A tryptophan sat among the helices that formed the binding site on the target, a nucleotide pyrophosphohydrolase from Clostridium. Acidic, polar and other hydrophobic side chains shared this surface, and the binder was a nanobody. Every binding effect described here, like every structure, was predicted by computation and not measured.

Target sequence: MSEKIEALRTALEYIPKLKKGIKDIYESYESGEYEKGAEIITEASDGFQWIINLIALTKDVLKEELDESELTEKFSEVIEAMENEDYILVGDLFQYEVYPIIENYENVISKSLLN

Starting nanobody: EVQLVESGGGLVQPGRSLTLSCAASGFDVSKGRSGWYRQAPGKQRELVAAIYLLGTLYADSVKGRFTISRDNAKNSIYLQMNSLRPEDTALYYCALRVPGLSWGSLEEKDYWGQGTQVTVSS

A model of the two together, with the target as the first chain:
């Protein structure tokens, strides 16, 4: 129980870094710096995986239901876009679809830590 | 219990191909980082290829010749090895890194198979 609460606190410290990473990915792809964007995506992958696992493992202490599959489904779309070399779509998926999901996770985690 | 079982190794001639397989049980491979490592006699274990959530990574020595893949439905990880060279001779290990509730102060756990031998000899 307290380990899950500490993990949620760690998530709140970490999520701003993920959100900045998402914006940096979007800006890299918008500016045509595709190699830079791909490097940031690779660096952020473990952080995204950590968040997905955290949501799944802490469902019993979250005050609202979250579905981590919502994020993994968007990542399937990202992978397809990368394979198709649709760089505009890659950036757009991160900025306009992944970012709001991460913000919702942040909001629910924040609420769950309030007594 | 997490278990990783490699298969597909063997003796092959230079220029030929092999496919290594790694069957995982006790953990969903889609929820961790999957990789293949190798260790030749007298050398340190080295990364060959890895699958992250949103990408892949290859050692420079195998780029263009080896392909890592993951089949989530079969909970398995594969390494397709083409254009094999004597320098690829090694014991190949499947590895899975499971992110826990420990990022920085959160614990990660690594799991390893027993390895499968690949020998490339003329």
């Amino acid at each position: 129980m307290s380990e899950k609460i500490e993990a949620l606190r760690t998530a709140l410290e970490y999520i701003p870094k993920l959100k900045k990473g998402i914006k940096d990915i979007y800006e890299s792809y918008e500016s045509g710096e595709y190699e830079k964007g791909a490097e940031i995506i690779t660096e952020a992958s473990d952080g995204f995986q950590w968040i997905i696992n955290l949501i799944a493992l802490t469902k019993d202490v979250l005050k609202e239901e979250l579905d981590e599959s919502e994020l993994t489904e968007k990542f399937s779309e990202v992978i397809e876009a990368m394979e198709n070399e649709d760089y505009i779509l890659v950036g757009d998926l991160f900025q306009y679809e992944v970012y709001p999901i991460i913000e919702n996770y942040e909001n629910v985690i924040s609420k769950s830590l309030l007594n | 219990e997490v278990q990783l079982v490699e298969s597909g190794g063997g003796l092959v001639q230079p220029g030929r191909s092999l496919t290594l397989s790694c069957a995982a049980s006790g953990f969903d491979v889609s929820k961790g980082r999957s990789g293949w490592y190798r260790q030749a006699p007298g050398k340190q274990r080295e990364l060959v290829a890895a699958i992250y959530l949103l990408g892949t990574l290859y050692a420079d020595s195998v780029k263009g010749r080896f392909t890592i893949s993951r089949d989530n439905a079969k909970n398995s990880i594969y390494l397709q090895m083409n254009s094999l060279r004597p320098e690829d001779t090694a014991l190949y290990y499947c590895a899975l890194r499971v992110p826990g509730l420990s990022w920085g102060s959160l614990e990660e756990k690594d799991y390893w198979g027993q390895g499968t031998q690949v020998t490339v000899s003329s």

Residues were numbered sequentially along each chain, without an antibody numbering scheme. Each design was made from, and compared with, the best one so far, called the template.

Design 1 made the replacement Leu53Asn in the nanobody's CDR2 and ranked worse. Neither it nor the starting nanobody could be placed reliably on the target, so contacts could not explain the result. An amide is about as large as leucine's side chain but much more polar, which suggested that hydrophobic character mattered here.

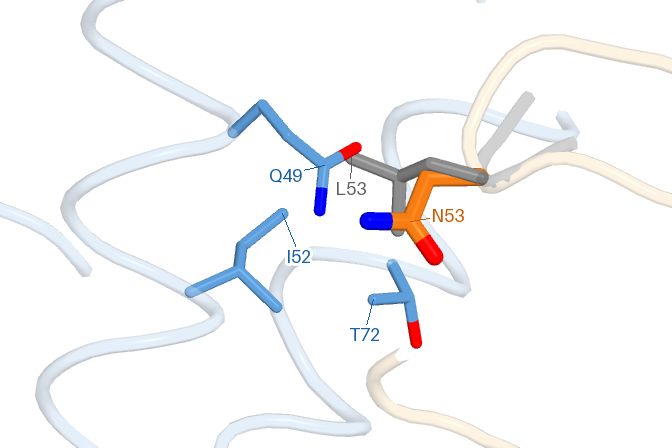
Leu53Asn near target Gln49, Ile52 and Thr72, with the old binder laid onto the new pose; the old side chain is gray, the new one orange and target residues blue. Here and below, any dashes link polar atoms that lie close in one sampled model; a bond that most other predictions lack is treated as absent in the text.

Design 2 carried Arg33Leu in CDR1, and predicted affinity decreased. A long, positively charged side chain gave way to a shorter hydrocarbon. The pose remained uncertain, so the loss could not be traced to a particular partner for the arginine.

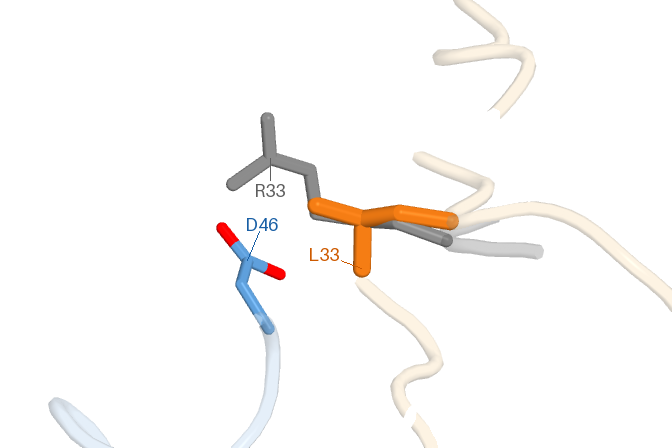
Arg33Leu, shown with target Asp46.

Design 3 combined Arg33Asn, Gly55Glu and Pro99Asn, one in each CDR, and the modelled interaction got weaker. The replacements removed a positive charge, added a negative one and freed a backbone position from proline's ring. Their effects could not be separated, and no dependable pose emerged.

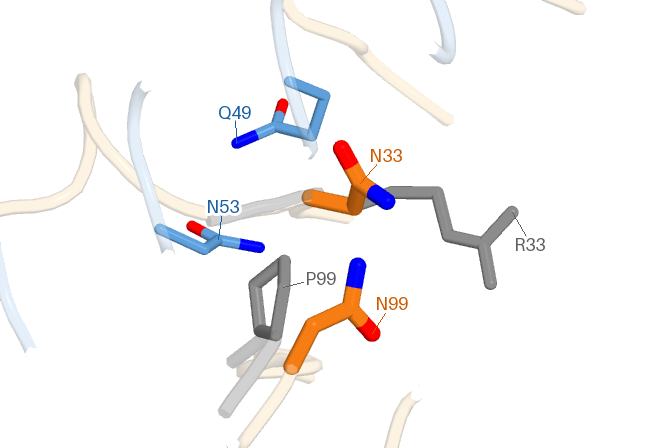
Pro99Asn and Arg33Asn with target Gln49 and Asn53, the old binder superimposed on the new pose.

With Lys31Ser, Leu53Gly and Leu101Gly, design 4 ranked below the template. Each CDR lost side-chain bulk, and the glycines may also have loosened CDR2 and CDR3. The binder's placement was too doubtful to support a more specific explanation.

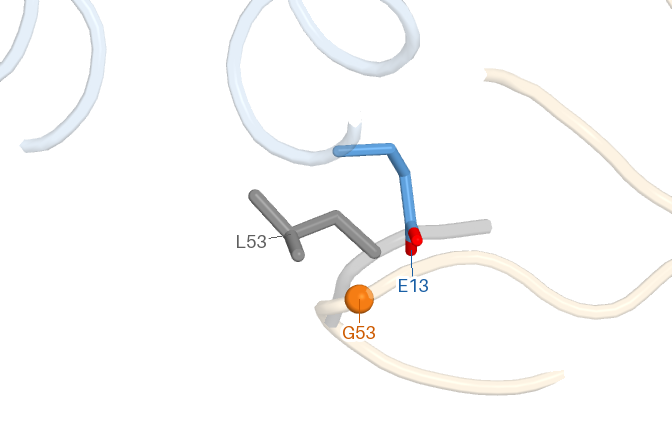
Leu53Gly with target Glu13, the old binder overlaid on the new pose.

Design 5 introduced Leu54Ala in CDR2, which lowered predicted affinity. Alanine kept the position nonpolar but cut it back to a methyl group. Although the docking was again unreliable, the comparison suggested that this position needed hydrophobic bulk.

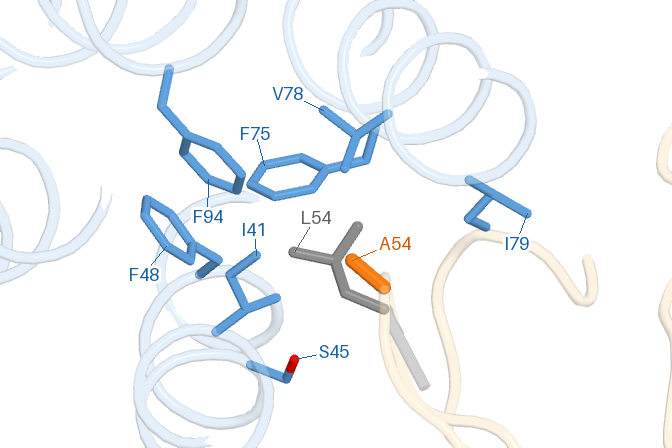
The binder's Leu54Ala among target Ile41, Ser45, Phe48, Phe75, Val78, Ile79 and Phe94.

In design 6, the neighboring CDR2 replacement Gly55Gln weakened the modelled interaction. Glycine fits tight spaces and adopts backbone angles that strain other residues, and either property might have served this loop. There was no trustworthy pose with which to check.

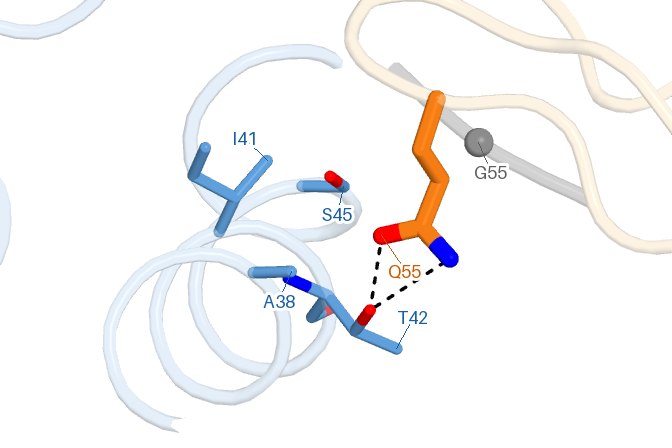
Gly55Gln beside target Ala38, Ile41, Thr42 and Ser45.

Design 7 brought together Arg33Leu, Leu54Val and Trp103Tyr, and it ranked worse. It repeated a CDR1 replacement that had been unfavorable alone, shortened the CDR2 leucine and put a smaller aromatic ring in CDR3. Its binding mode was unresolved, and the starting nanobody remained the template.

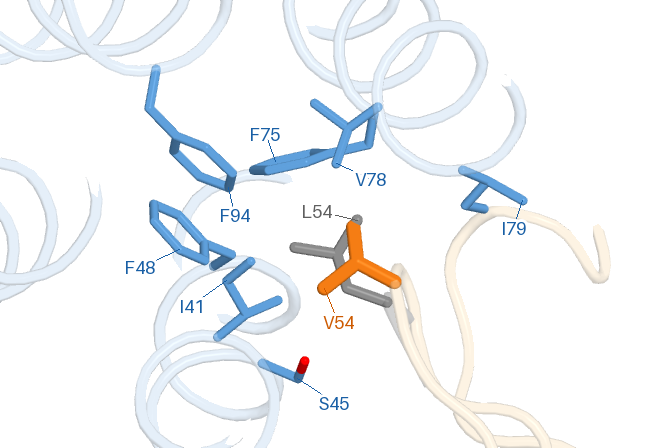
The binder's Leu54Val with target Ile41, Ser45, Phe48, Phe75, Val78, Ile79 and Phe94.

Design 8 made the replacement Leu101Pro in CDR3, and predicted affinity increased. Where the leucine version had lacked a reliable placement, this one settled into a defined pose, with Pro101 against the target's Trp50 and Leu54. Proline restricts the backbone and offers a compact ring that sits well on aromatic surfaces, so it plausibly helped both to shape the loop and to cover the tryptophan. This design became the template.

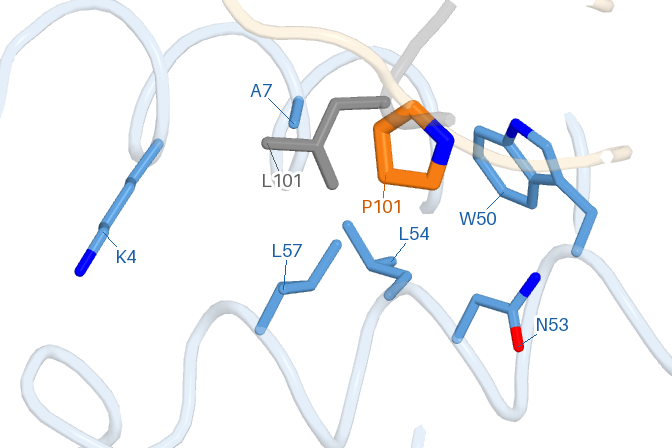
Leu101Pro with target Lys4, Ala7, Trp50, Asn53, Leu54 and Leu57.

Design 9 added Leu53Ile and Leu57Lys in CDR2 and Leu106Ala in CDR3, and it ranked better. The binder's Leu53 had rested against target Ser45, Phe48, Gln49 and Phe75. Isoleucine, equally large but branched closer to the backbone, kept all of these except Phe48. Binder positions 57 and 106 had no consistent contact with the target before or after.

The pose also shifted. Backbone hydrogen bonds from binder Leu54 to target Ser45 and from binder Pro99 to target Asn53 disappeared, as did the contact of Pro101 with target Leu54. These losses did not explain the gain, and no single replacement could be credited. All three were carried forward in the new template.

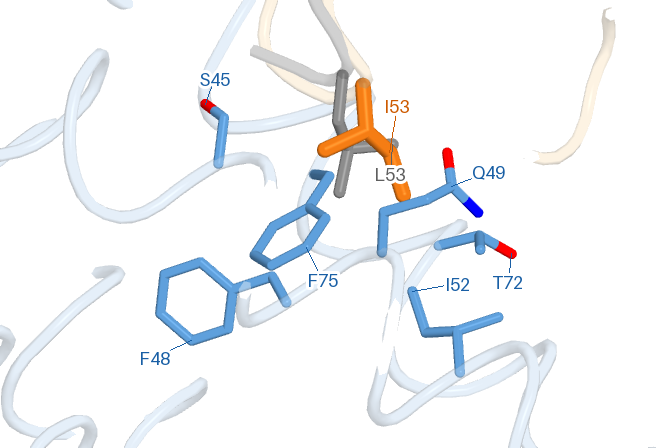
Leu53Ile with target Ser45, Phe48, Gln49, Ile52, Thr72 and Phe75.

Design 10 carried Gly100Gln in CDR3, and the modelled interaction got much weaker. The glycine had only grazed target Trp50, whereas the glutamine made a backbone hydrogen bond to it. Binder Pro99 also regained its bond to target Asn53, and Pro101 its contact with target Leu54. The contacts therefore did not account for the drop. One possibility was that the stretch between the two prolines needed glycine's small size or backbone freedom.

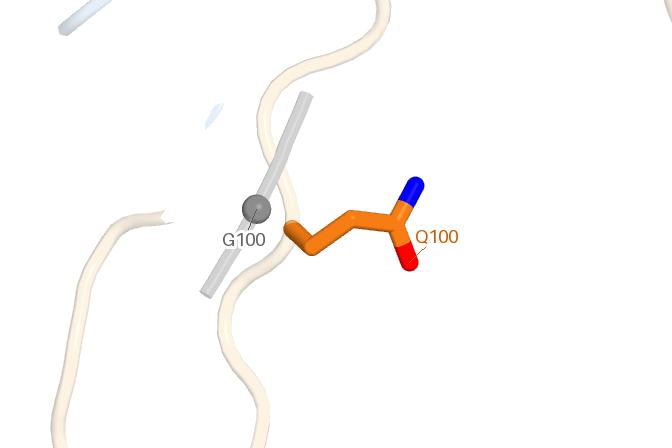
Gly100Gln, with the old binder laid onto the new pose and no target residue near enough to draw.

In design 11, Trp103Arg in CDR3 strengthened the modelled interaction. The binder's tryptophan had made only glancing contact with target Trp50, and the arginine made similarly light contact with target Glu43. A positive side chain may have suited the acidic stretch around target Glu43 and Asp46, although no salt bridge from Arg103 was seen. The design took over as the template.

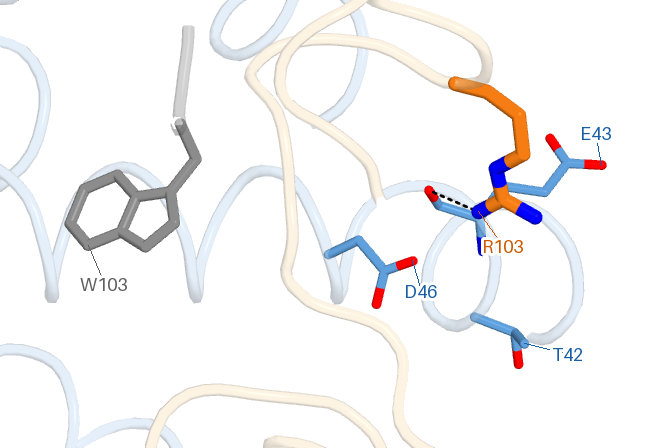
Trp103Arg with target Thr42, Glu43 and Asp46, the old binder superimposed on the new pose.

Design 12 combined Ile53Asn, Leu54Met and Pro101Val, and it ranked far worse. In the template, binder Ile53 lay against target Ser45, Gln49 and Phe75, while binder Leu54 occupied a largely hydrophobic pocket formed by Ile41, Ser45, Phe48, Phe75, Val78 and Phe94. Pro101 met the target's Thr10, Tyr14 and Trp50. With all three changed, the nanobody could no longer be placed with confidence. Added polarity at 53, a more flexible chain at 54 and loss of the ring at 101 could each have contributed.

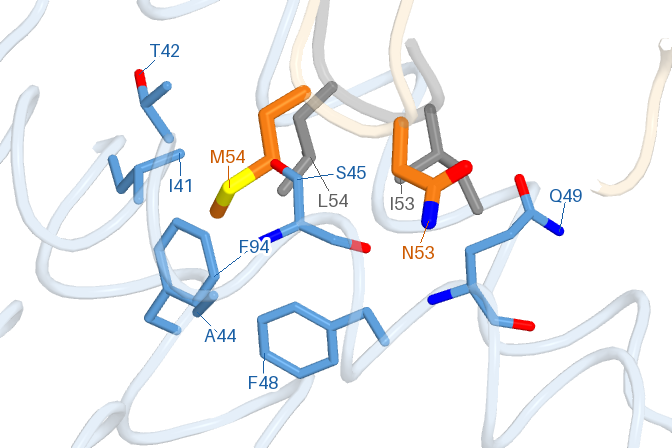
Leu54Met and Ile53Asn laid onto the earlier pose, with target residues including Ile41, Ser45, Phe48, Gln49 and Phe94.

Design 13 introduced Ser30Ala, Ile53Trp and Gly55Ala, and predicted affinity fell sharply. Binder Ser30 and Gly55 had only brushed target Gln49 and Ile79, respectively, while Ile53 had been seated against Ser45, Gln49 and Phe75. The variant had no reliable pose. Tryptophan may have been too large for that seat, or alanine may have disturbed the loop at 55, where glutamine had also been unfavorable. The design did not isolate any one cause.

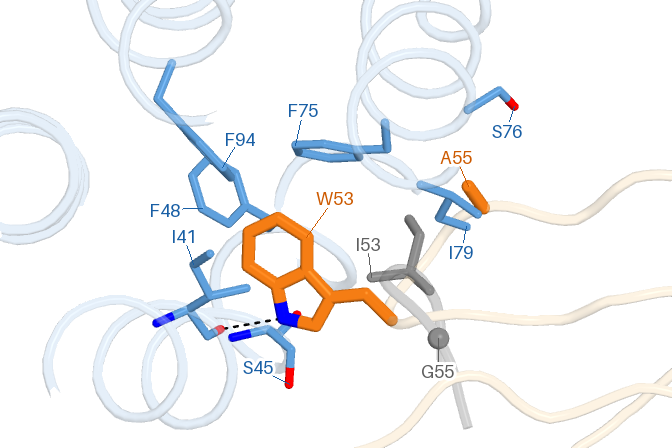
Ile53Trp and Gly55Ala with target residues including Ser45, Phe48, Phe75 and Ile79.

With Lys31Ser, Tyr52Asn and Pro101Phe, design 14 gave a much weaker modelled interaction. In CDR1, serine kept the backbone hydrogen bond to target Asn53 but lost the packing that lysine had supplied. In CDR2, Tyr52 had hydrogen-bonded to target Thr42 and leaned on Ser45, and the shorter asparagine bonded to Ser45 and Asp46 instead. Phe101 stayed on target Trp50 but exchanged Thr10 and Tyr14 for the target's Ala7, Asn53, Leu54 and Leu57.

The binder moved as well, so that its Ile53 left target Ser45 and reached Thr72, and its Pro99 came away from Asp46 and Gln49. The new contacts apparently did not compensate for the disturbed fit, though the cost could not be assigned to one replacement.

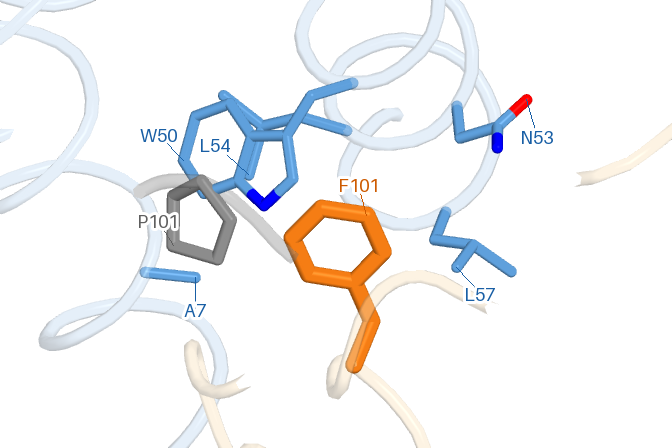
Pro101Phe with target Ala7, Trp50, Asn53, Leu54 and Leu57, the old binder overlaid on the new pose.

Design 15 made the CDR3 replacement Pro99Thr and ranked worse. Threonine preserved proline's packing against target Asp46, Gln49 and Trp50 and added a backbone hydrogen bond to Asn53. However, binder Pro101 slid from target Thr10 and Tyr14 to Ala7 and Leu54, and binder Lys31 lost its packing against Asn53. The ring at 99 may therefore have mattered mainly for holding the rest of the loop in position.

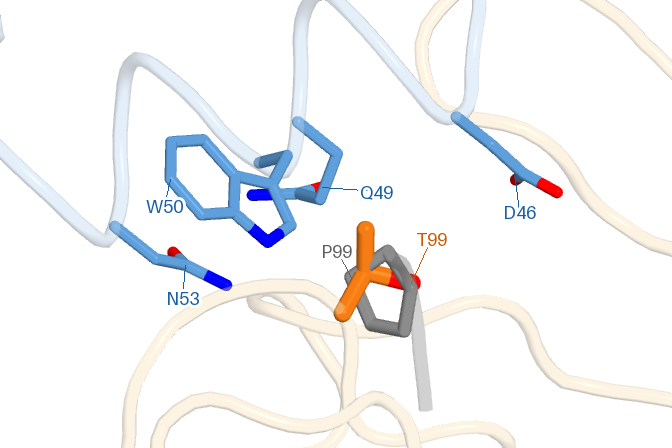
Pro99Thr beside target Asp46, Gln49, Trp50 and Asn53.

Design 16 carried Gly100Ile in CDR3, and predicted affinity decreased greatly. Glycine had lightly touched target Asp46, Gly47 and Trp50, whereas isoleucine found no lasting contact and the pose shifted. CDR2 gained contacts, with Tyr52 reaching target Asp46 and binder Leu54 adding packing against Ile79 and a backbone hydrogen bond to Ser45. Meanwhile binder Lys31, Pro99 and Pro101 lost their packing against target Asn53, Asp46 and Thr10, respectively. Because polar and hydrophobic replacements at 100 both fared badly, limited space or backbone geometry seemed the likelier constraint.

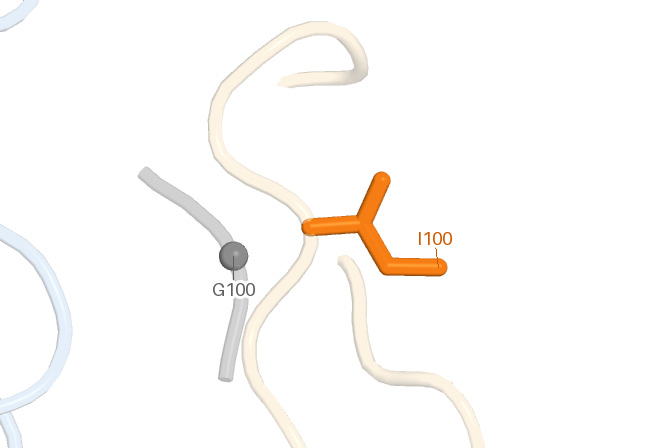
Gly100Ile, with the old binder superimposed on the new pose and no target residue within drawing range.

The best design overall was design 11, which carried Leu53Ile, Leu57Lys, Leu101Pro, Trp103Arg and Leu106Ala. It ranked far better than the starting nanobody, and its interface was predicted with moderate confidence.

Final nanobody: EVQLVESGGGLVQPGRSLTLSCAASGFDVSKGRSGWYRQAPGKQRELVAAIYILGTKYADSVKGRFTISRDNAKNSIYLQMNSLRPEDTALYYCALRVPGPSRGSAEEKDYWGQGTQVTVSS

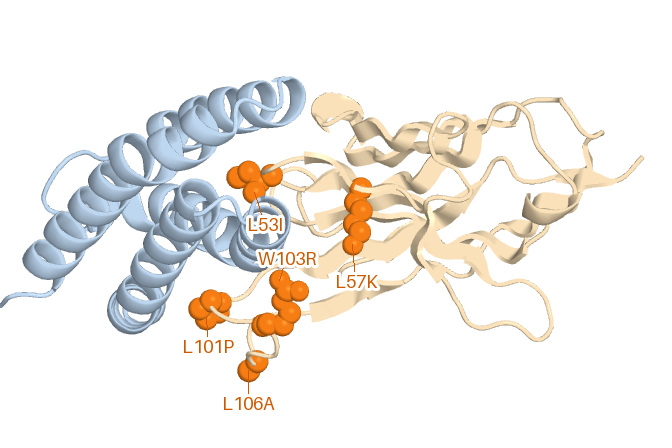
The whole final complex, with the target pale blue, the binder pale orange and side chains that differ from the start as orange spheres.

The predictions favored a binder that engaged two hydrophobic areas of this target. In CDR2, that meant leucine at 54 for the pocket around target Phe48, Phe75 and Phe94, and a medium-sized aliphatic side chain such as isoleucine at 53. In CDR3, it meant Pro99, Gly100 and Pro101 against target Trp50, with Pro101 also reaching Thr10 and Tyr14.

Polar contacts accompanied these in the best model. Binder Tyr52 hydrogen-bonded to target Thr42, Lys31 made a backbone hydrogen bond to target Asn53, and Arg97, which was never varied, formed a salt bridge with target Asp46. Arginine was preferred to tryptophan at 103, near target Glu43. The binder's Glu108 lay close to the like-charged Asp46, a possible liability that went untested.

The predictions disfavored asparagine at binder position 53, a smaller side chain at 54, and the tested replacements of Arg33, Gly55, Pro99 and especially Gly100. Extra hydrogen bonds did not improve the ranking when they came at the expense of the proline-glycine-proline stretch.